# Nanobody design against a CHC2 zinc finger protein

The target is a bacterial CHC2 zinc finger domain-containing protein.

Target sequence: KSPIEEIIGEHVQLRNSGGGNLKGICPFHDEKSPSLSVSPPRGLYYCFGCQAGGDVTRFLRDIEHLDFSEAVERLASRANITLR

Starting nanobody, numbered sequentially along its chain: QVQLQESGGGLVQPGGSLRLSCAASGFTSDNYWMGWFRQAPGKEREFVAASEGGGGSTNYADSVKGRFTISTDNAKNTVYLQMNSLNSGDTAVYYCAAIVFIPYYSYGGGFEDYWGQGTQVTVSS

Co-folded model of the target and the binder:
């Protein structure tokens, strides 16, 4: 299971939408339809409703209100990797 | 830089069909979406359909599923939108869009949007 799928999945219920992509309700704007697309092979997400998108580092910064170094440390901690 | 050229709009009767085309240039990777958004008078621009670069997945708005089909010609970097069973709710300016991933390693990567000038689709009797 890729890091982006695991991390976004903690905030959004993701469902398979074919072609290896996942869909869910975007957590960054108030919409009930599943406009968020997640591509685990590319490590990217994008919301067609509000145009939020990026890589997993960007997602963590935006959803948990972290700076870049905090987001990187959070990712390393999840992968059980010691930062150098 | 990404440039888009779109065509294919016009006037059509209810139940009819149109095919939109959008040719693109300037991509530096396959990490992009190409597709279509539309805007009817007095409404916000809404997503219609998109296809991942490099022959990846497709995505459709619920309002057009089963009636519209997005396809690509990767050799020409062109995306097509086949619109069938058109109704008055489909009347809008249709914009080709390219949604391109920009890797900013130190800040986390994001997407930049590029837009065509729009092509009018009018469904009326």
């Amino acid at each position: 299971k890729s890091p982006i799928e695991e991390i976004i999945g903690e905030h959004v219920q993701l469902r398979n939408s074919g072609g290896g992509n996942l869909k869910g309700i975007c957590p960054f704007h108030d919409e009930k339809s599943p406009s968020l697309s997640v591509s685990p092979p590319r490590g990217l997400y994008y919301c067609f409703g509000c145009q939020a998108g990026g890589d997993v580092t960007r997602f963590l910064r935006d959803i948990e209100h972290l700076d870049f170094s905090e987001a990187v440390e959070r990712l390393a901690s999840r992968a059980n990797i010691t930062l150098r | 830089q990404v440039q888009l050229q779109e065509s294919g709009g016009g006037l059509v009767q209810p139940g009819g069909s149109l095919r939109l085309s959008c040719a693109a240039s300037g991509f530096t990777s396959d990490n992009y979406w190409m597709g279509w958004f539309r805007q009817a008078p007095g409404k916000e621009r809404e997503f219609v359909a998109a296809s991942e670069g490099g022959g990846g997945s497709t995505n459709y708005a619920d309002s057009v599923k089963g009636r519209f089909t997005i396809s690509t010609d990767n050799a020409k970097n062109t995306v097509y939108l086949q619109m069938n069973s058109l109704n008055s709710g489909d009347t809008a300016v249709y914009y080709c869009a390219a949604i391109v991933f920009i890797p900013y390693y130190s800040y986390g990567g994001g997407f930049e949007d590029y837009w065509g000038q729009g092509t009018q689709v009018t469904v009326s009797s």

All structures here are predicted, and every verdict on binding is computed from them rather than measured.

## CDR2 and the CDR3 anchors

Glu52→Thr + Gly53→Tyr + Gly109→Glu is predicted to be severely damaging relative to the starting design, which is the initial reference. In that design, binder Glu52 forms a salt bridge with target Arg42, the binder Gly53 backbone hydrogen-bonds to the same arginine, and binder Gly109 pairs backbone to backbone with target Asp55. The mutant has no reliable pose. Losing the salt bridge and placing an acid beside Asp55 are both plausible costs.

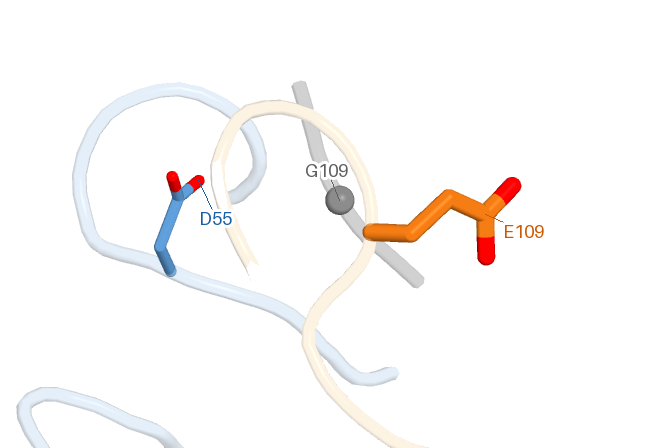
Gly109→Glu beside target Asp55, with the old residue in gray, the new side chain in orange and target residues in blue. Dashes in these pictures mark polar contacts in a single prediction; the description keeps to bonds found in a majority of the models.

Ala50→Leu + Ser57→Thr + Phe111→Tyr is expected to reduce affinity. Binder Ala50 rests against target Phe48, binder Ser57 hydrogen-bonds to target Asn21, and binder Phe111 lies across the target's Leu44, Tyr46, Gly53 and Gly54. Each replacement adds bulk, so crowding is possible, but the mutant cannot be placed well enough to tell.

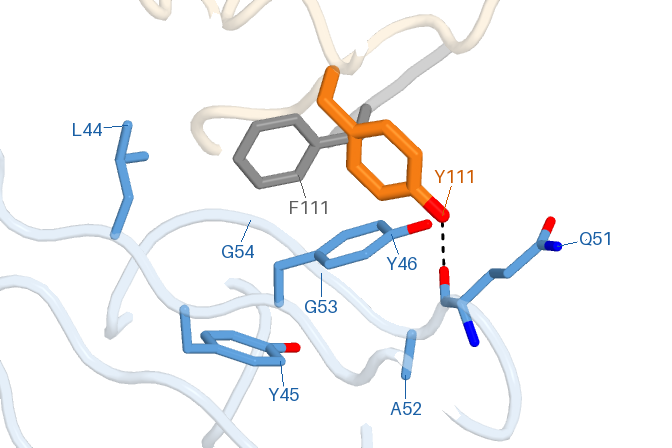
Phe111→Tyr among target residues including Leu44, Tyr46, Gly53 and Gly54.

A large loss of affinity is expected from Asn31→Gln + Phe101→Val + Gly108→Ile. In CDR1, Asn31 hydrogen-bonds to target Arg42 and touches Leu44. In CDR3, Phe101 covers target Leu44, Gly54 and Asp55, while Gly108 only grazes the surface. Valine offers less packing area and isoleucine restricts the backbone, though without a dependable pose neither can be singled out.

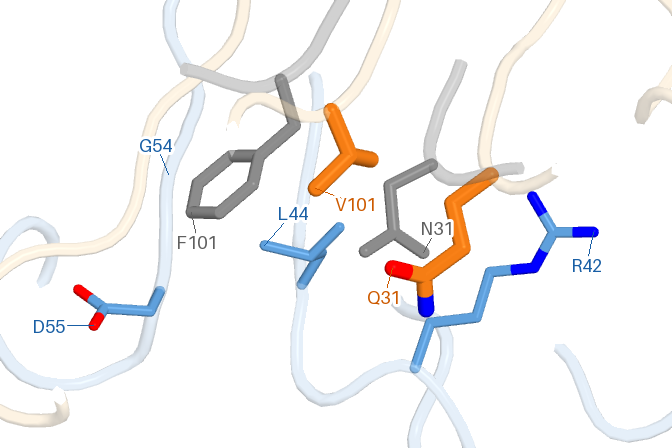
Phe101→Val and Asn31→Gln with target Arg42, Leu44, Gly54 and Asp55.

Phe111→Gly alone is predicted to be severely damaging. It removes the ring that spans target Leu44, Tyr46, Gly53 and Gly54, and no convincing complex remains. Glycines leave backbone exposed for a flat ring to lie on, which suggests why Phe111 makes a good hydrophobic anchor here.

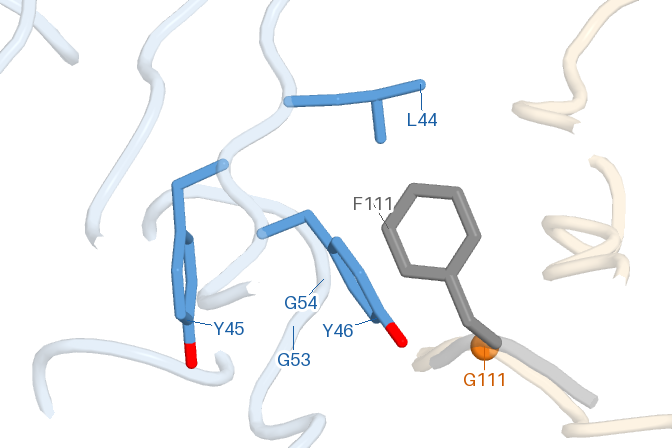
Phe111→Gly over target Leu44, Tyr45, Tyr46, Gly53 and Gly54.

Asp30→Gln + Trp33→Tyr + Phe101→Ile is expected to reduce affinity sharply. In the reference, the binder Asp30 backbone hydrogen-bonds to target Arg42, and binder Trp33 leans on target Phe48. The mutant shrinks both that ring and the side chain covering target Leu44. Lost packing is a reasonable guess, but its placement is uncertain.

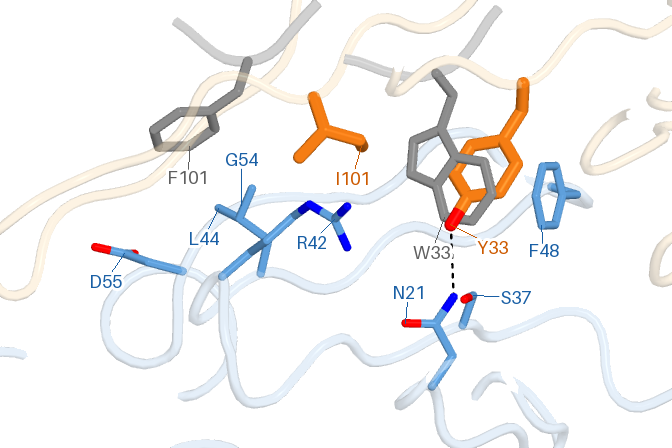
Trp33→Tyr and Phe101→Ile near target Leu44, Phe48, Gly54 and Asp55.

## CDR3 around target Asp55

The pair Ser106→Tyr + Gly109→Asp is predicted to be damaging. Binder Ser106 only brushes target Phe68, whereas Gly109 holds the loop against target Asp55. No trustworthy pose emerges, so repulsion between the aspartates remains an inference.

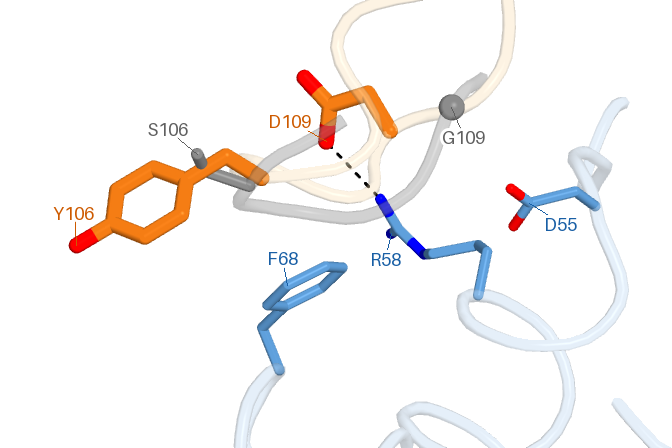
Gly109→Asp and Ser106→Tyr with target Asp55, Arg58 and Phe68.

On its own, Gly109→Asn is expected to reduce affinity greatly. The well-defined complex is lost even with a neutral side chain, so charge is not the whole story. Glycine's size or backbone freedom probably permits the close hydrogen bonding to target Asp55.

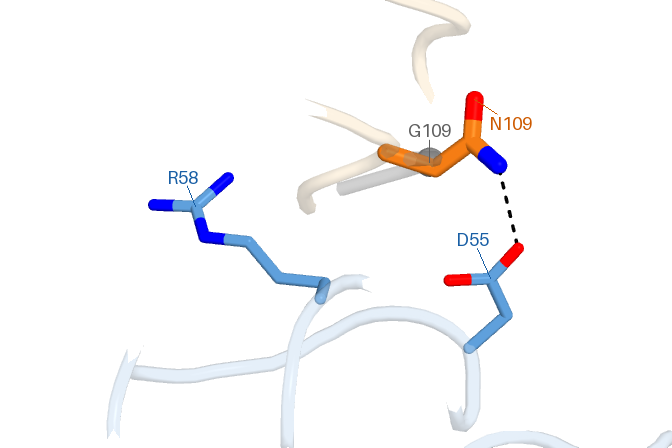
Gly109→Asn beside target Asp55 and Arg58.

Ser106→Pro is predicted to be advantageous, and this mutant becomes the reference. A glancing contact with target Phe68 gives way to an equally faint one with Thr57, which does not explain the gain. Proline may stiffen CDR3 in a useful shape.

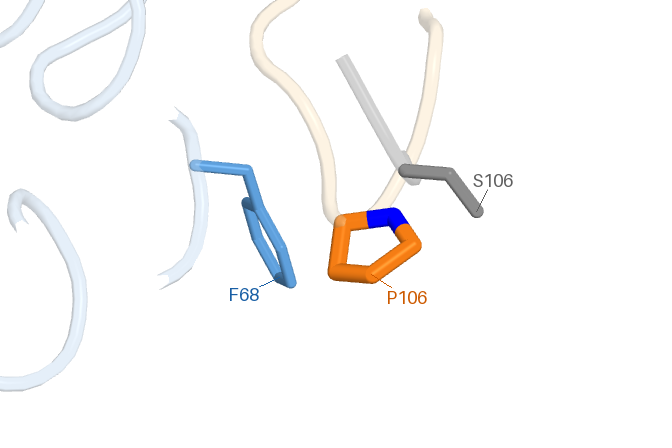
Ser106→Pro near target Phe68.

## The target's arginines and Phe48

Asn31→Asp + Pro106→Arg + Asp113→Pro is predicted to be highly damaging. Binder Asp31 gains a salt bridge with target Arg42, but the pose shifts: binder Glu52 loses its own bridge to that arginine and bonds to target Asn21 and Ser37 instead. Pro113 gives up a hydrogen bond to target Tyr46, and Arg106 finds no lasting partner. A new salt bridge can thus come at the expense of an existing one.

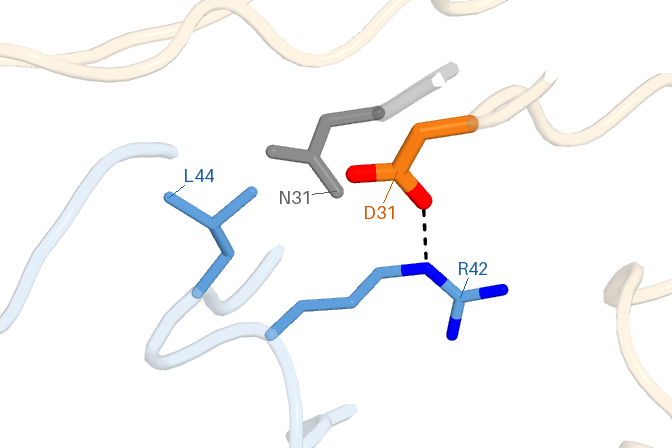
Asn31→Asp with target Arg42 and Leu44.

Affinity is expected to fall steeply with Glu52→Ser + Gly109→Arg. Serine cannot replace the salt bridge to target Arg42. Arginine might seem a match for target Asp55, but it displaces the glycine whose backbone bonds there. The mutant has no settled pose to separate these effects.

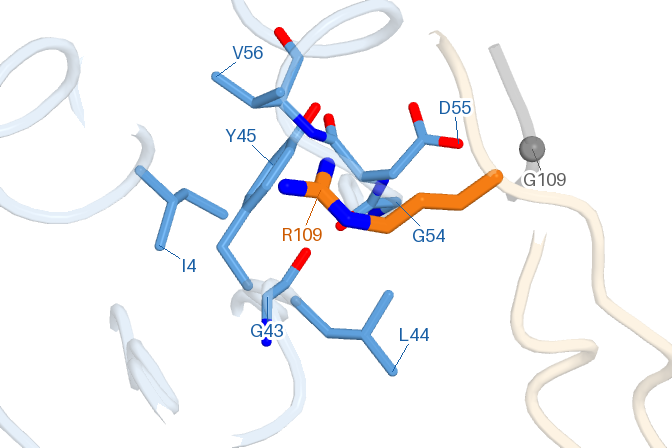
Gly109→Arg, laid onto the reference pose, near target Leu44, Gly54, Asp55 and Val56.

Tyr107→Gly is expected to reduce affinity. The backbone hydrogen bond at this CDR3 position moves from target Arg61 to Arg58. That exchange alone hardly explains the loss, and a more flexible loop may contribute.

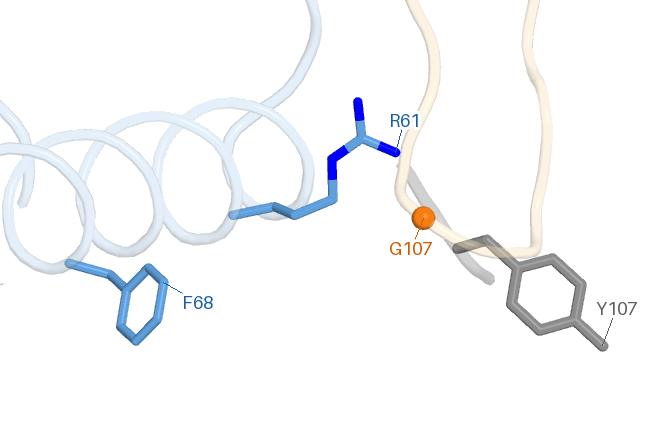
Tyr107→Gly with target Arg61 and Phe68.

In CDR2, Ala50→Ser + Ser57→Gln is predicted to be severely damaging. Ser50 still touches target Phe48, but the longer Gln57 leaves target Asn21 for Gly19 and Gly20. Despite some new contacts elsewhere, binder Asn59 comes off target Phe48 and binder Gly109 loses its backbone pairing with target Asp55. The disturbance appears to spread across the interface.

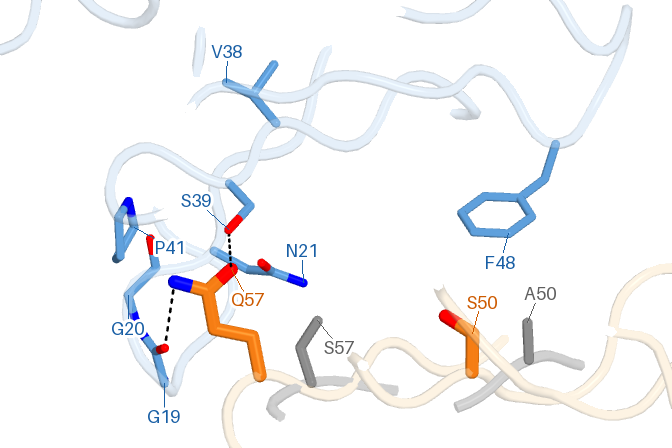
Ser57→Gln and Ala50→Ser near target Gly19, Gly20, Asn21 and Phe48.

Trp33→Phe + Asn59→Leu is expected to reduce affinity substantially. Both new side chains keep contact with target Phe48, and Phe33 also reaches target Tyr46. However, binder Glu52 trades its salt bridge with target Arg42 for a hydrogen bond to Asn21, a loss that the extra packing may not repay.

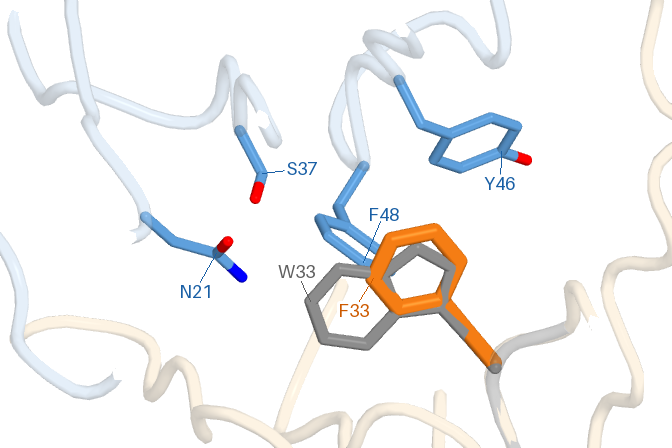
Trp33→Phe among target Asn21, Ser37, Tyr46 and Phe48.

Heavy damage is predicted for Glu52→Leu + Gly109→Leu. Leu52 forfeits the salt bridge and scarcely reaches the target. Leu109 rests on target Leu44 and Asp55 and still hydrogen-bonds to the latter, but the backbone-to-backbone pairing disappears. Binder Phe111 loses target Leu44, and binder Tyr107 its bond to target Arg61, as though the leucine pushes CDR3 aside.

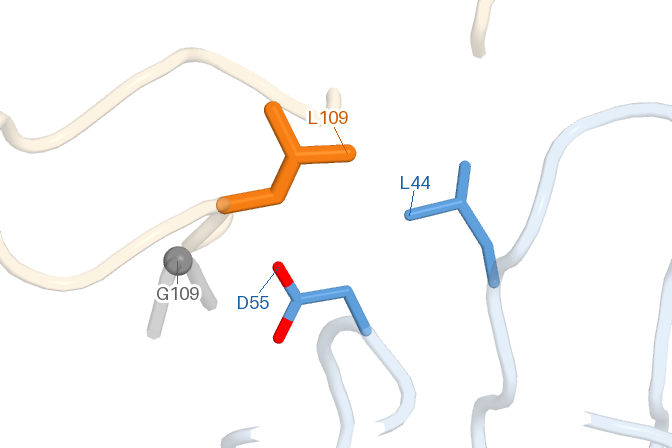
Gly109→Leu against target Leu44 and Asp55.

## The Arg58 edge and the CDR3 aromatics

Gly55→Ser + Gly110→Lys + Glu112→Lys is expected to enhance affinity, and all three join Pro106 in the reference. Binder Ser55 now skims target Arg42, while position 112 still has no steady contact. Gly110 only grazed target Gly53 and Gly54, whereas Lys110 lies against target Arg58 despite their like charges. Binder Glu52 adds a hydrogen bond to target Asn21, this time keeping its salt bridge. The added contacts may outweigh the repulsion, but no single mutation can be credited.

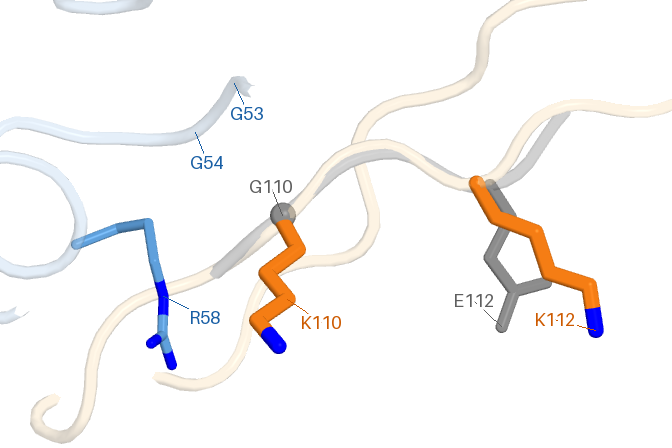
Gly110→Lys and Glu112→Lys with target Gly53, Gly54 and Arg58.

Trp33→Tyr + Gly108→Glu + Phe111→Val is predicted to be damaging. Tyr33 hydrogen-bonds to target Ser37, and Glu108 replaces a backbone bond to target Arg58 with salt bridges to Arg58 and Arg61. Yet Val111 no longer covers target Leu44 or Gly54, and binder Asn31 also leaves Leu44. The new polar contacts apparently fail to compensate for the thinner packing.

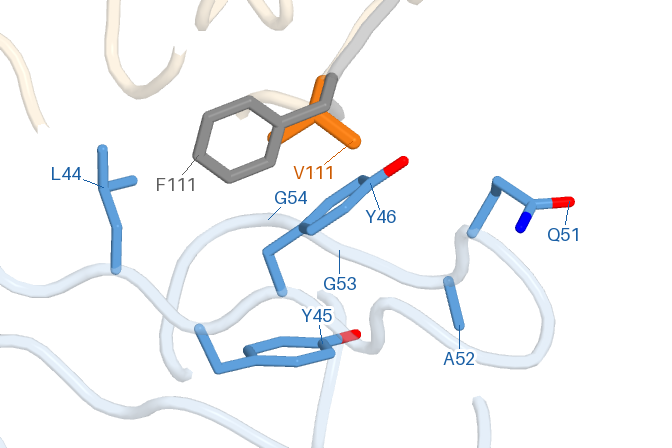
Phe111→Val over target residues including Leu44, Tyr46, Gly53 and Gly54.

Gly53→Asn + Phe101→Tyr is predicted to be advantageous, and both mutations enter the reference. Binder Asn53 preserves the backbone hydrogen bond to target Arg42. Tyr101 keeps the ring on target Leu44, Gly54 and Asp55 and adds a hydrogen bond to Asp55, a natural partner for its hydroxyl. Binder Asn59 also bonds to target Lys23, although packing on target Phe68 and Gln51 is lost. The hydroxyl is an attractive explanation, but it is not tested alone.

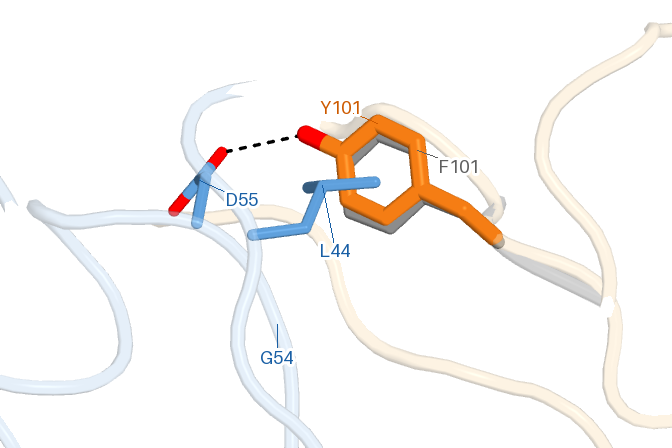
Phe101→Tyr with target Leu44, Gly54 and Asp55.

Pro106→Asn + Phe111→Glu is expected to reduce affinity drastically. It removes the favorable proline, which only brushes target Thr57, and puts a charge where the ring covered target Leu44 and Tyr46. Burying a carboxylate there would probably be costly, but there is no credible pose to check.

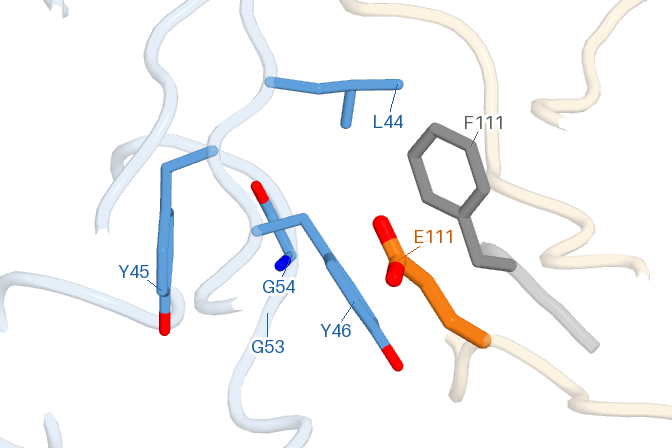
Phe111→Glu beside target Leu44, Tyr45, Tyr46, Gly53 and Gly54.

## The whole interface

The best design carries Gly53→Asn + Gly55→Ser + Phe101→Tyr + Ser106→Pro + Gly110→Lys + Glu112→Lys. Its interface is modelled with confidence, and it is predicted to bind far better than the starting nanobody.

Final sequence: QVQLQESGGGLVQPGGSLRLSCAASGFTSDNYWMGWFRQAPGKEREFVAASENGSGSTNYADSVKGRFTISTDNAKNTVYLQMNSLNSGDTAVYYCAAIVYIPYYPYGGKFKDYWGQGTQVTVSS

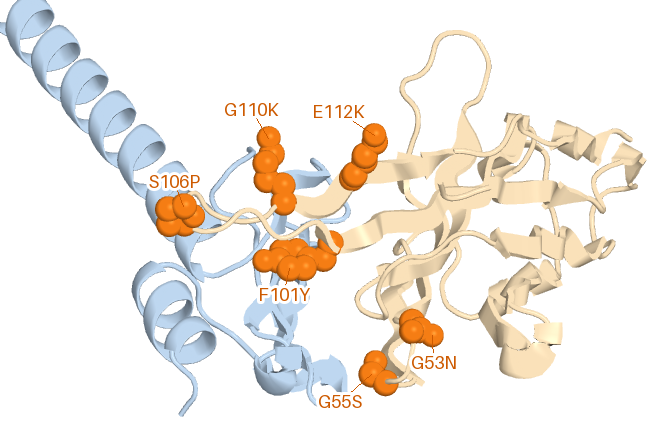
The final complex, with the target in pale blue, the binder in pale orange and side chains that differ from the start as orange spheres.

The predictions favor aromatic rings over the target's Leu44, Tyr46, Gly53 and Gly54: phenylalanine at binder position 111, and tyrosine at 101, where it also bonds to target Asp55. Within CDR3 they prefer glycine at 109 for backbone pairing, proline at 106 and tyrosine at 107. Single mutations support the choices at 106, 107, 109 and 111.

Evidence from combined mutations is less direct. It favors an acidic Glu52 facing target Arg42, a small polar Ser57 beside target Asn21, and binder Trp33, Ala50 and Asn59 around target Phe48. The predictions argue against adding a side chain at 109, shrinking or charging 111, and accepting new contacts that cost the Glu52 salt bridge or the backbone pairing with target Asp55.